Interviewer: The target is a glycosyl transferase from Pseudomonadota.

Target sequence: MNAKPINVVCIKWGEKYPAYYVNRLYRGVTRFLDRPFAFHCFTDRGEGIDDGVVLHDLPREDFEADLLAAMQRRGRKGAWRKVSLFRPGLAGMEGQMLGFDLDVVITGDLAPIVDTAPEKVAMRREWRYAWKGQPGGHGSVFVFDPAKHPYLYEDFARDPAGAVAANKGSEQYYTSMSAYRRGELVYLPGDMVSSFKYDAARLFPLNHLLPPRLPGNCRVMCFHGRPKMEEAVEGFRAGPLDSTLAADWLRRYWVEA

Starting nanobody sequence: EVQLVESGGGLVQPGGSLTLSCAASGFTFRILEMAWYRQAPGKKRELVAGIDRDGTAGYMDSVKGRFTISRDNAKNSVYLQMNSLRAEDTAVYYCAASVIPRLISLFYWGQGTLVTVSS

The two are predicted to dock like this:
């Protein structure tokens, strides 16, 4: 029996990311996922997005006001829009979902990431939580079938304020810990999903002598925080500890057409 | 706590060679990124060379081709081979180490070893 196509998803709202972030991610997935897939972008503005991308409106949620109030009480920002993607049956999608933040670059074959744990919620272990010996996943990459893990959406929708309070105001902590507490969280191979900031960039003072590395088994490079990909391609100057030389390898992987 | 001890400094004639050593203790050496700095009289301390955990080396232009940095994880040591020495290489040479940040970068210095290049 043939497997259903993989639903690759991303979400784009507001002014932070231009359309070419979606297009470059889409091209990376097309280049490195040799499996049937559909690429979905949920967005409030679809102008400039490649014709091969399936566009959807942002999901509407009755709980949005309560969520925003709960985040404001904690002095935090964020709209937790990824949780809306976890709704079983959203946009007619069935089967495995492979989700990415827009600020990632695909650098290798994605099949092992998709195949890590088909019955579980697979996320990259969050770097700082790992250093502290704590469980929890990073939100940049996730793989699961929403129909097999309906609690990720349903528990949140039932009590968004409670979810925010119980999870430190962190969407990725909510997602990963909800699965963890049920024994359903699995970590993606750490050498396949890398952090530009923690794995590619050099520590001071080598950041002034050597360009950022591309780890040999990296399949997804995450640009959480700074620099973003445009800054990293050109070389990022932020101070002695945070500067990087130009990451020339990005020109091979973060491309249009 | 990382402790770094430099050795191998001395007096050498122009065109000569010298090998500096830096022994590290108090931390897992193989995860350290290591560097050499130097400070000439009356000048600011400047980066000379560095080496990452995988052994990839980088050099400032003023020493490229003349200096070689290397590491020996079994001996918890980093070395700076200095060839074709010039008077402007006269300085106190410092070993430095950086540790992968948990939340902040940690940076450690040795006490330095003097290199004098003079006829």
């Amino acid at each position: 029996m043939n497997a259903k196509p993989i639903n690759v998803v991303c979400i784009k709202w507001g002014e932070k990311y231009p359309a070419y972030y979606v297009n470059r991610l889409y091209r990376g997935v097309t280049r490195f996922l040799d499996r049937p897939f559909a690429f979905h972008c949920f967005t409030d503005r679809g102008e400039g997005i490649d014709d091969g991308v399936v566009l959807h409106d942002l999901p509407r949620e009755d709980f949005e006001a309560d969520l925003l109030a709960a985040m404001q009480r904690r002095g935090r920002k964020g709209a937790w829009r990824k949780v809306s993607l976890f709704r079983p049956g959203l946009a007619g999608m069935e089967g495995q979902m492979l989700g990415f933040d827009l600020d990632v670059v695909i650098t290798g074959d994605l099949a092992p990431i998709v195949d890590t744990a088909p019955e579980k919620v697979a996320m990259r272990r969050e770097w700082r939580y790992a250093w502290k010996g704590q469980p929890g996943g990073h939100g940049s990459v996730f793989v699961f079938d929403p129909a097999k893990h309906p609690y990720l959406y349903e528990d949140f929708a039932r009590d968004p304020a409670g979810a925010v309070a119980a999870n430190k105001g962190s969407e990725q902590y909510y997602t990963s810990m909800s699965a963890y507490r049920r024994g359903e969280l699995v970590y993606l191979p750490g050498d396949m999903v890398s952090s530009f900031k923690y794995d590619a960039a050099r520590l001071f003072p080598l950041n002034h002598l050597l360009p950022p590395r591309l780890p040999g088994n990296c399949r997804v490079m995450c640009f959480h925080g700074r620099p973003k990909m445009e800054e990293a391609v050109e070389g990022f100057r932020a101070g002695p500890l945070d500067s990087t030389l130009a990451a020339d390898w990005l020109r091979r992987y973060w491309v249009e057409a | 706590e990382v402790q770094l001890v430099e050795s191998g400094g001395g007096l050498v004639q122009p065109g000569g060679s010298l090998t500096l050593s830096c022994a590290a203790s108090g931390f897992t050496f193989r995860i350290l990124e290591m560097a050499w700095y130097r400070q000439a009289p009356g000048k600011k301390r400047e980066l000379v060379a560095g080496i990452d955990r995988d052994g990839t080396a980088g050099y400032m232009d003023s020493v490229k081709g003349r200096f070689t940095i290397s590491r020996d994880n079994a001996k918890n040591s980093v070395y700076l081979q200095m060839n074709s020495l010039r008077a402007e290489d006269t300085a106190v040479y410092y070993c430095a180490a950086s540790v992968i940040p948990r939340l902040i970068s940690l940076f450690y210095w040795g006490q330095g070893t003097l290199v004098t290049v003079s006829s």

Designer: All structures and binding outcomes here are computed predictions, not measurements.

Interviewer: The first candidate makes G50K in the binder's CDR2 loop and S98Y in CDR3. G50 grazes target L206 and L209, while S98 rests against target L203 and hydrogen-bonds to the F204 backbone. Would the pair tighten or loosen the grip?

Designer: Loosen it greatly, the prediction says. No reliable pose emerges, so I can only infer that one or both larger side chains crowd the interface. The starting design remains our template.

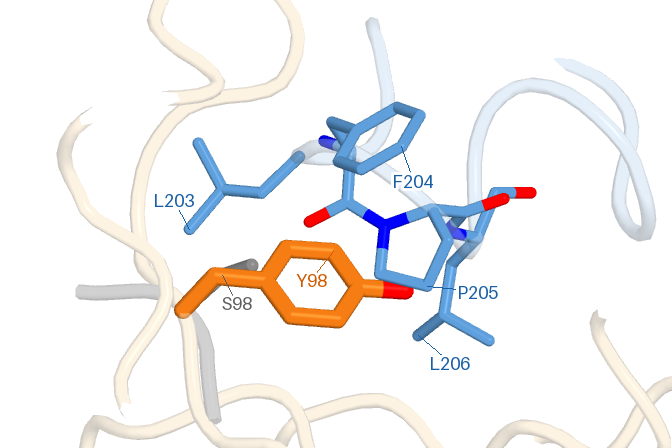
Binder S98Y beside target L203, F204, P205 and L206, with the old side chain gray, the new one orange and target residues blue. Dashes in these pictures mark polar contacts in a single prediction; a bond that most other predictions lack is treated as absent in the text.

Interviewer: S105, in the binder's CDR3, has no lasting contact with the target. After S105M, does binding go down?

Designer: No, predicted binding goes up. Methionine lies against target L203 and F204, probably because its long, nonpolar side chain reaches a greasy patch that serine cannot. This candidate becomes the template.

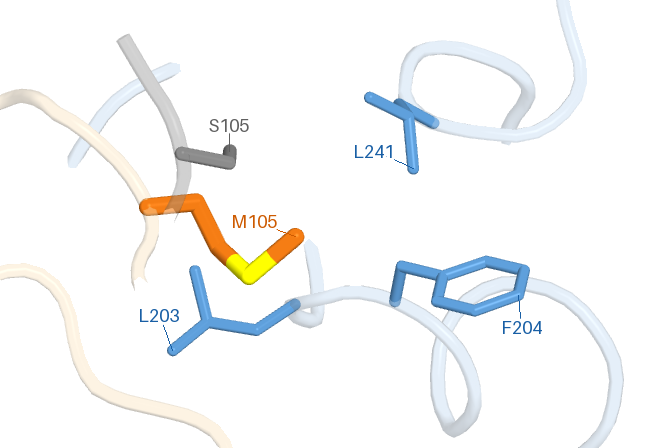
Binder S105M with target L203, F204 and L241.

Interviewer: Binder G50 skims target L206 and L209, and binder S98 meets target L203 and the F204 backbone. Could G50S with S98V weaken the interaction?

Designer: Unlikely; it is predicted to strengthen it. S50 settles against target L206, though V98 only brushes F204 and P205. Binder L32 gains target L203, and binder D52 gains L206. Binder E33 trades its L206 contact and its hydrogen bond to the L203 backbone for target P205, which binder Y37 releases. The repacking may fit better overall, but neither substitution can be credited alone. Both enter the template.

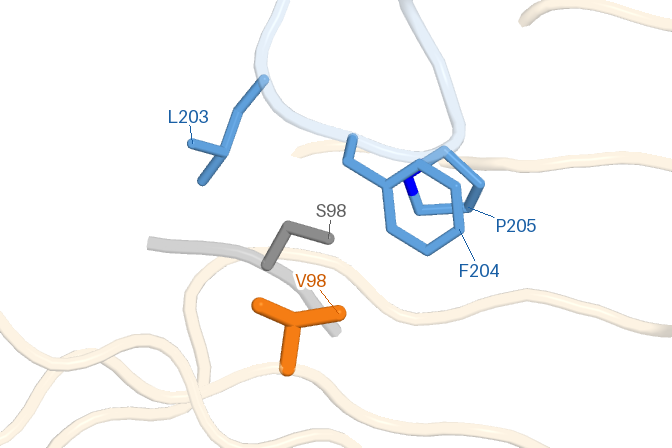
Binder S98V with target L203, F204 and P205.

Interviewer: In the binder, CDR1's E33 now rests on target L203 and P205, and CDR2's T56 grazes target R202, L206 and L210. Tell me plainly whether E33D with T56I helps or harms.

Designer: It harms predicted binding badly. Aspartate may be too short to keep glutamate's packing, but there is no dependable pose to show the cause. We keep the template.

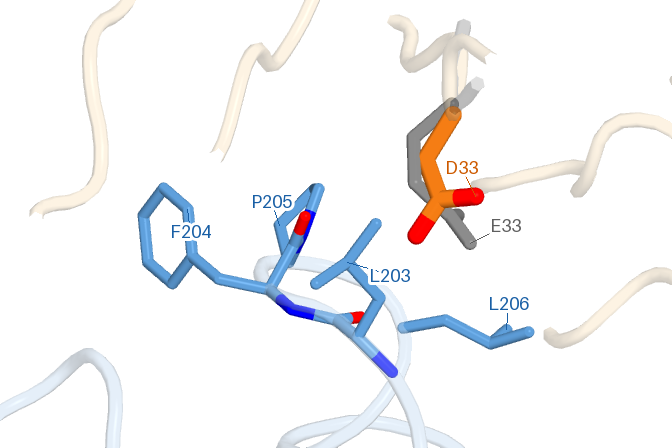
Binder E33D with target L203, F204, P205 and L206.

Interviewer: Binder E33 sits against target L203 and P205, and binder S50 against L206. Is binding gained or reduced with E33D plus S50I?

Designer: Sharply reduced, in the model. I50 contacts target L206, L209 and L210, but the binder shifts and D33 merely brushes target R202. Binder L32, L47 and D52 lose packing, while binder R53 approaches the like-charged target R213. Those costs seem to outweigh the gains, which include a salt bridge from binder D52 to target R202. Neither substitution is kept.

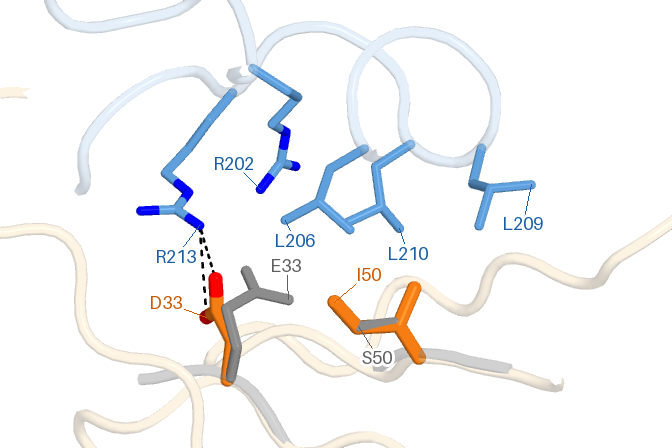
Binder S50I and E33D with target R202, L206, L209, L210 and R213.

Interviewer: Take E33R with the reversions S50G and V98S. Binder E33 contacts target L203 and P205, S50 contacts L206, and V98 skims F204 and P205. Would these tighten or loosen the grip?

Designer: Tighten it, by prediction, and this becomes the template. R33 lies along target L203 and L206, and S98 regains its hydrogen bond to the F204 backbone. Binder Y37 meets target P205, binder T56 meets L210, and binder D52 forms a salt bridge with R202.

Only E33R separates this candidate from the earlier S105M template, so arginine earns the credit over that design. Its long stem may suit the leucines, but glutamate touches both in the starting design, so those contacts don't fully explain the gain.

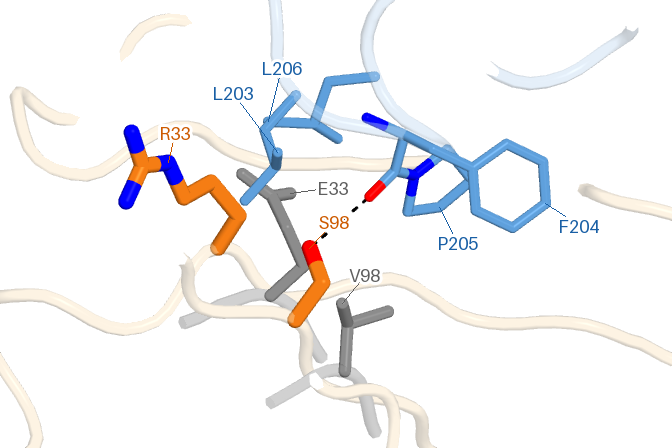
Binder E33R and V98S with target L203, F204, P205 and L206.

Interviewer: In the binder's CDR3, M105 covers target L203 and F204, and F107 covers F204 and P205. Could M105T with F107I weaken the interaction?

Designer: Yes, it is expected to weaken it. T105 keeps only target L203, and I107 only F204. The smaller side chains probably bury less of this hydrophobic stretch, though their effects cannot be separated. The template stands.

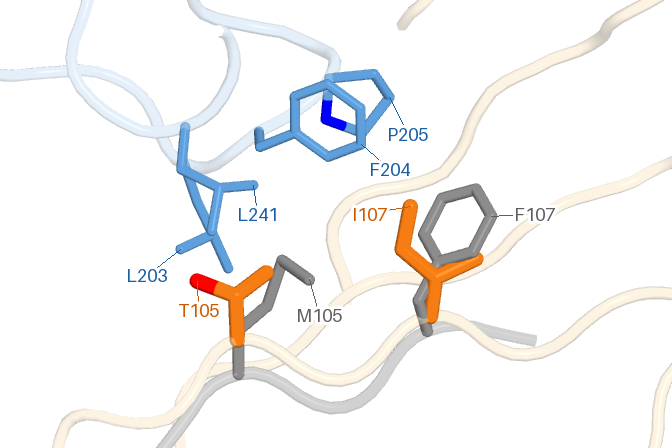
Binder M105T and F107I with target L203, F204, P205 and L241.

Interviewer: Binder R102, in CDR3, leans on W131 in a target helix. Does binding drop after R102H?

Designer: No, it stays about level in the prediction. Histidine hardly reaches target W131, which suggests that close packing from this position adds little. The template keeps arginine.

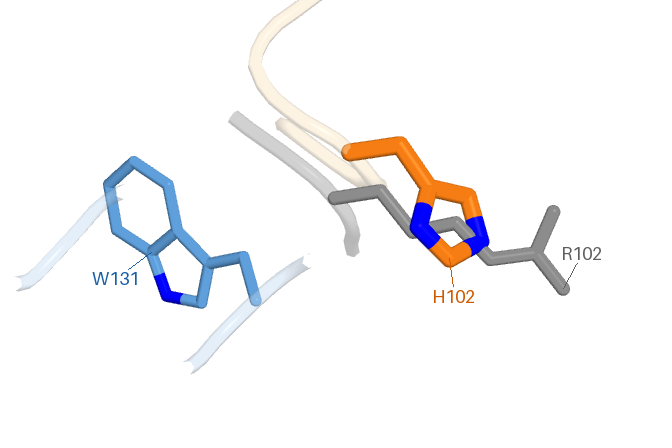
Binder R102H with target W131.

Interviewer: Binder R33 lies on target L203 and L206, and binder M105 on L203 and F204. Plainly, does R33D with M105A help or harm?

Designer: It harms modelled binding severely. D33 holds only target L206, A105 makes no stable contact, and binder D52 also loses L206. Shortening both side chains plausibly leaves the target's hydrophobic loop poorly covered. The template is unchanged.

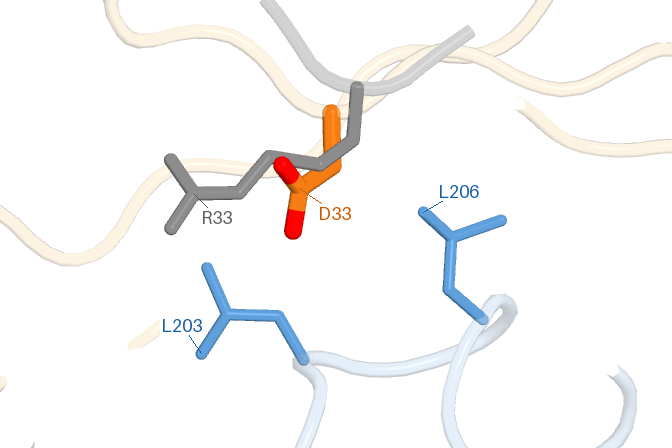
Binder R33D with target L203 and L206.

Interviewer: In the binder's CDR2, I51 just brushes target L206, and Y59 just brushes L209. Is binding gained or reduced with I51V and Y59A?

Designer: Neither; it is computed to be about the same. Both smaller residues keep those glancing contacts, so the lost bulk probably does little at the interface. Neither is carried forward.

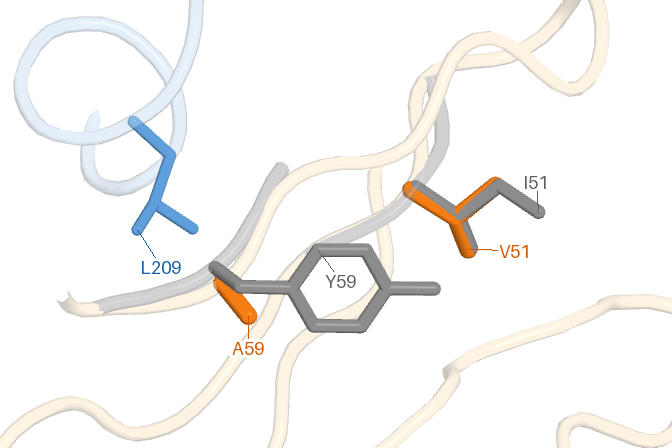
Binder I51V and Y59A with target L209.

Interviewer: Binder G58, in CDR2, skims target L209 and L210. Binder L103, in CDR3, nestles against target R128 and W131. Would G58A with L103I tighten or loosen the grip?

Designer: Loosen it a great deal, according to the prediction, with no trustworthy pose to explain why. Alanine may not fit where glycine does, or isoleucine's branch near the backbone may spoil the fit against the helix. We stay with the template.

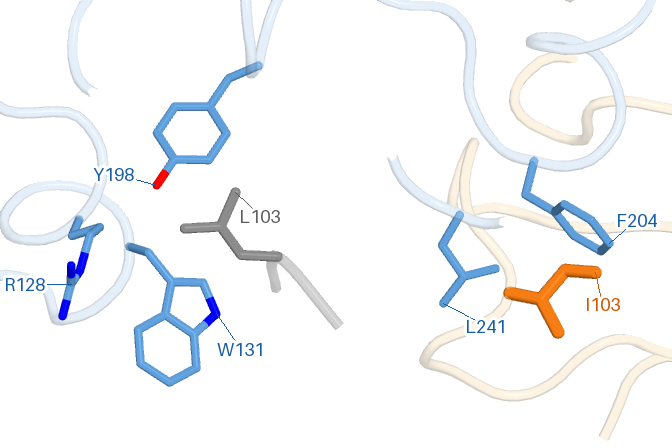
Binder L103I with target R128, W131, Y198, F204 and L241.

Interviewer: Binder R33 contacts target L203 and L206, while in CDR3, V99 grazes target L203 and R102 leans on W131. After R33D, V99N and R102G, does binding go down?

Designer: Yes, predicted binding falls steeply. D33 retains only target L206, while N99 and G102 make faint contact with L203 and W131, respectively. Binder M105 loses target L203, and binder D52 loses L206. I suspect the aspartate, since every candidate carrying D33 fares badly, but it never appears alone. The template holds.

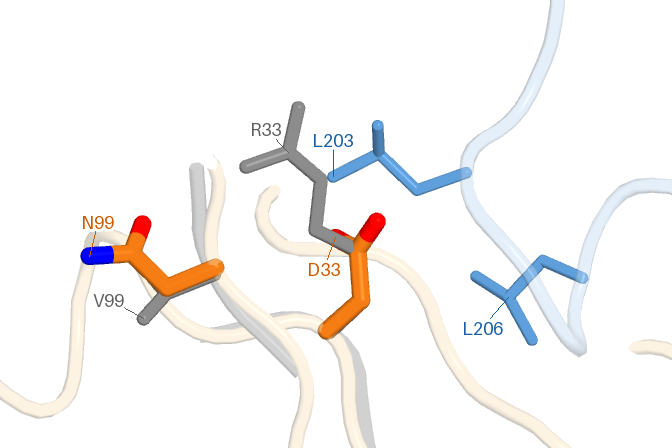
Binder R33D and V99N with target L203 and L206.

Interviewer: Binder L32, in CDR1, has no steady partner in this template, and binder M105 covers target L203 and F204. Could L32M with M105R weaken the interaction?

Designer: Unlikely; it is predicted to stay similar. M32 finds no partner either, while R105 turns to target L241 and forms a salt bridge with target D242. These contacts may compensate for the lost methionine packing. The template stays as it is.

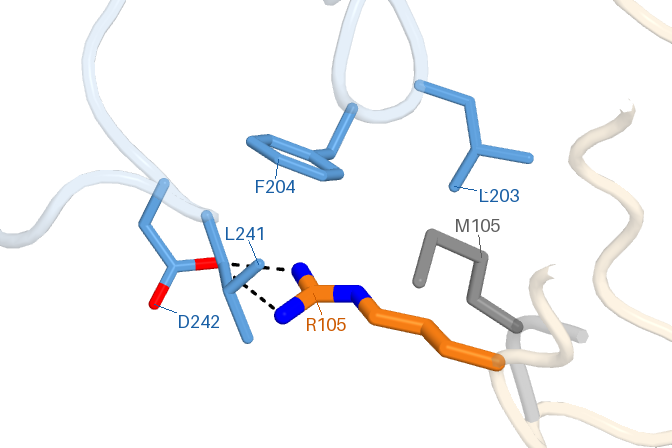
Binder M105R with target L203, F204, L241 and D242.

Interviewer: Binder S98 hydrogen-bonds to the target's F204 backbone, and binder L103 rests on target R128 and W131. Tell me whether S98W with L103I helps or harms.

Designer: It does great harm to computed binding. W98 presses on target F204 and P205 without the hydrogen bond, I103 has no stable contact, and the pose moves. Binder R33 loses target L206, binder Y37 loses P205, and binder D52 loses its salt bridge. Tryptophan may wedge the surfaces apart, though L103I could also be responsible. Neither is adopted.

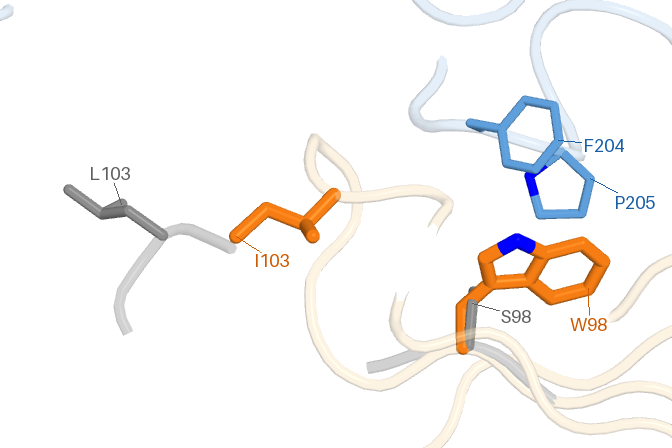
Binder S98W and L103I with target F204 and P205.

Interviewer: Binder R33 covers target L203 and L206, binder G50 grazes L206 and L209, and binder L103 meets R128 and W131. Is binding gained or reduced with R33G, G50S and L103N?

Designer: Much reduced, in the prediction. In a shifted pose, G33 scarcely reaches target L203, S50 meets target P205 and L206, and N103 hydrogen-bonds to target K197. Binder I31 and R53 find new contacts, but binder Y37, L47 and T56 lose packing. Since G50S also appears in an improved candidate, the changes at 33 and 103 are likelier causes. The template is retained.

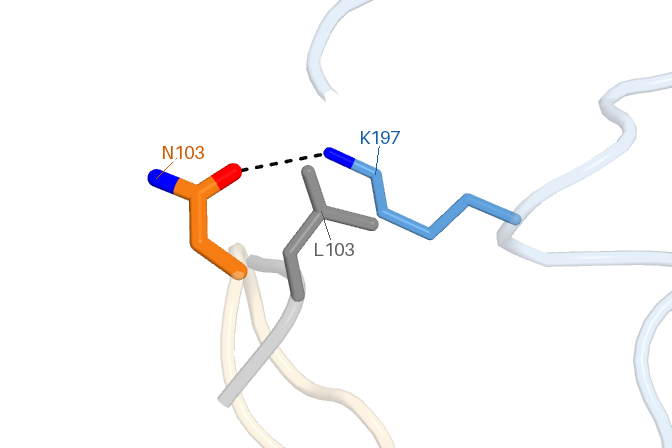
Binder L103N with target K197.

Interviewer: Which candidate comes out best overall?

Designer: The one differing from the start by E33R and S105M. It is predicted to bind far better than the starting design, with a confidently modelled interface.

Its sequence: EVQLVESGGGLVQPGGSLTLSCAASGFTFRILRMAWYRQAPGKKRELVAGIDRDGTAGYMDSVKGRFTISRDNAKNSVYLQMNSLRAEDTAVYYCAASVIPRLIMLFYWGQGTLVTVSS

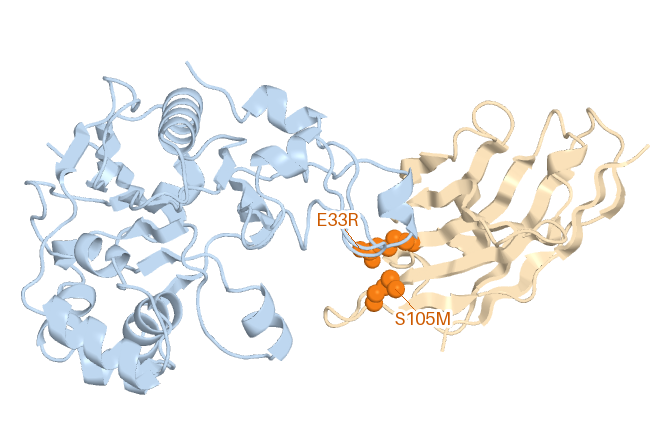
The whole final complex, with the target pale blue, the binder pale orange and side chains that differ from the start as orange spheres.

Interviewer: What does this target want from a binder?

Designer: The predictions favor covering the target's hydrophobic stretch from L203 to L210. That calls for long binder side chains: arginine at 33 and methionine at 105, where arginine also seems tolerated. Binder F107 and T56, with framework Y37, L47 and M60, complete the cover. The favored design also keeps leucine at 103 against target R128 and W131, aspartate at 52 paired with target R202, and serine at 98 bonded to the target's F204 backbone.

Binder positions 32, 51, 59 and 102 appear more forgiving. The predictions argue against bulk at 50 or 98, aspartate or glycine at 33, smaller residues at 105 and 107, and replacing L103, although those warnings rest largely on substitutions made in combination.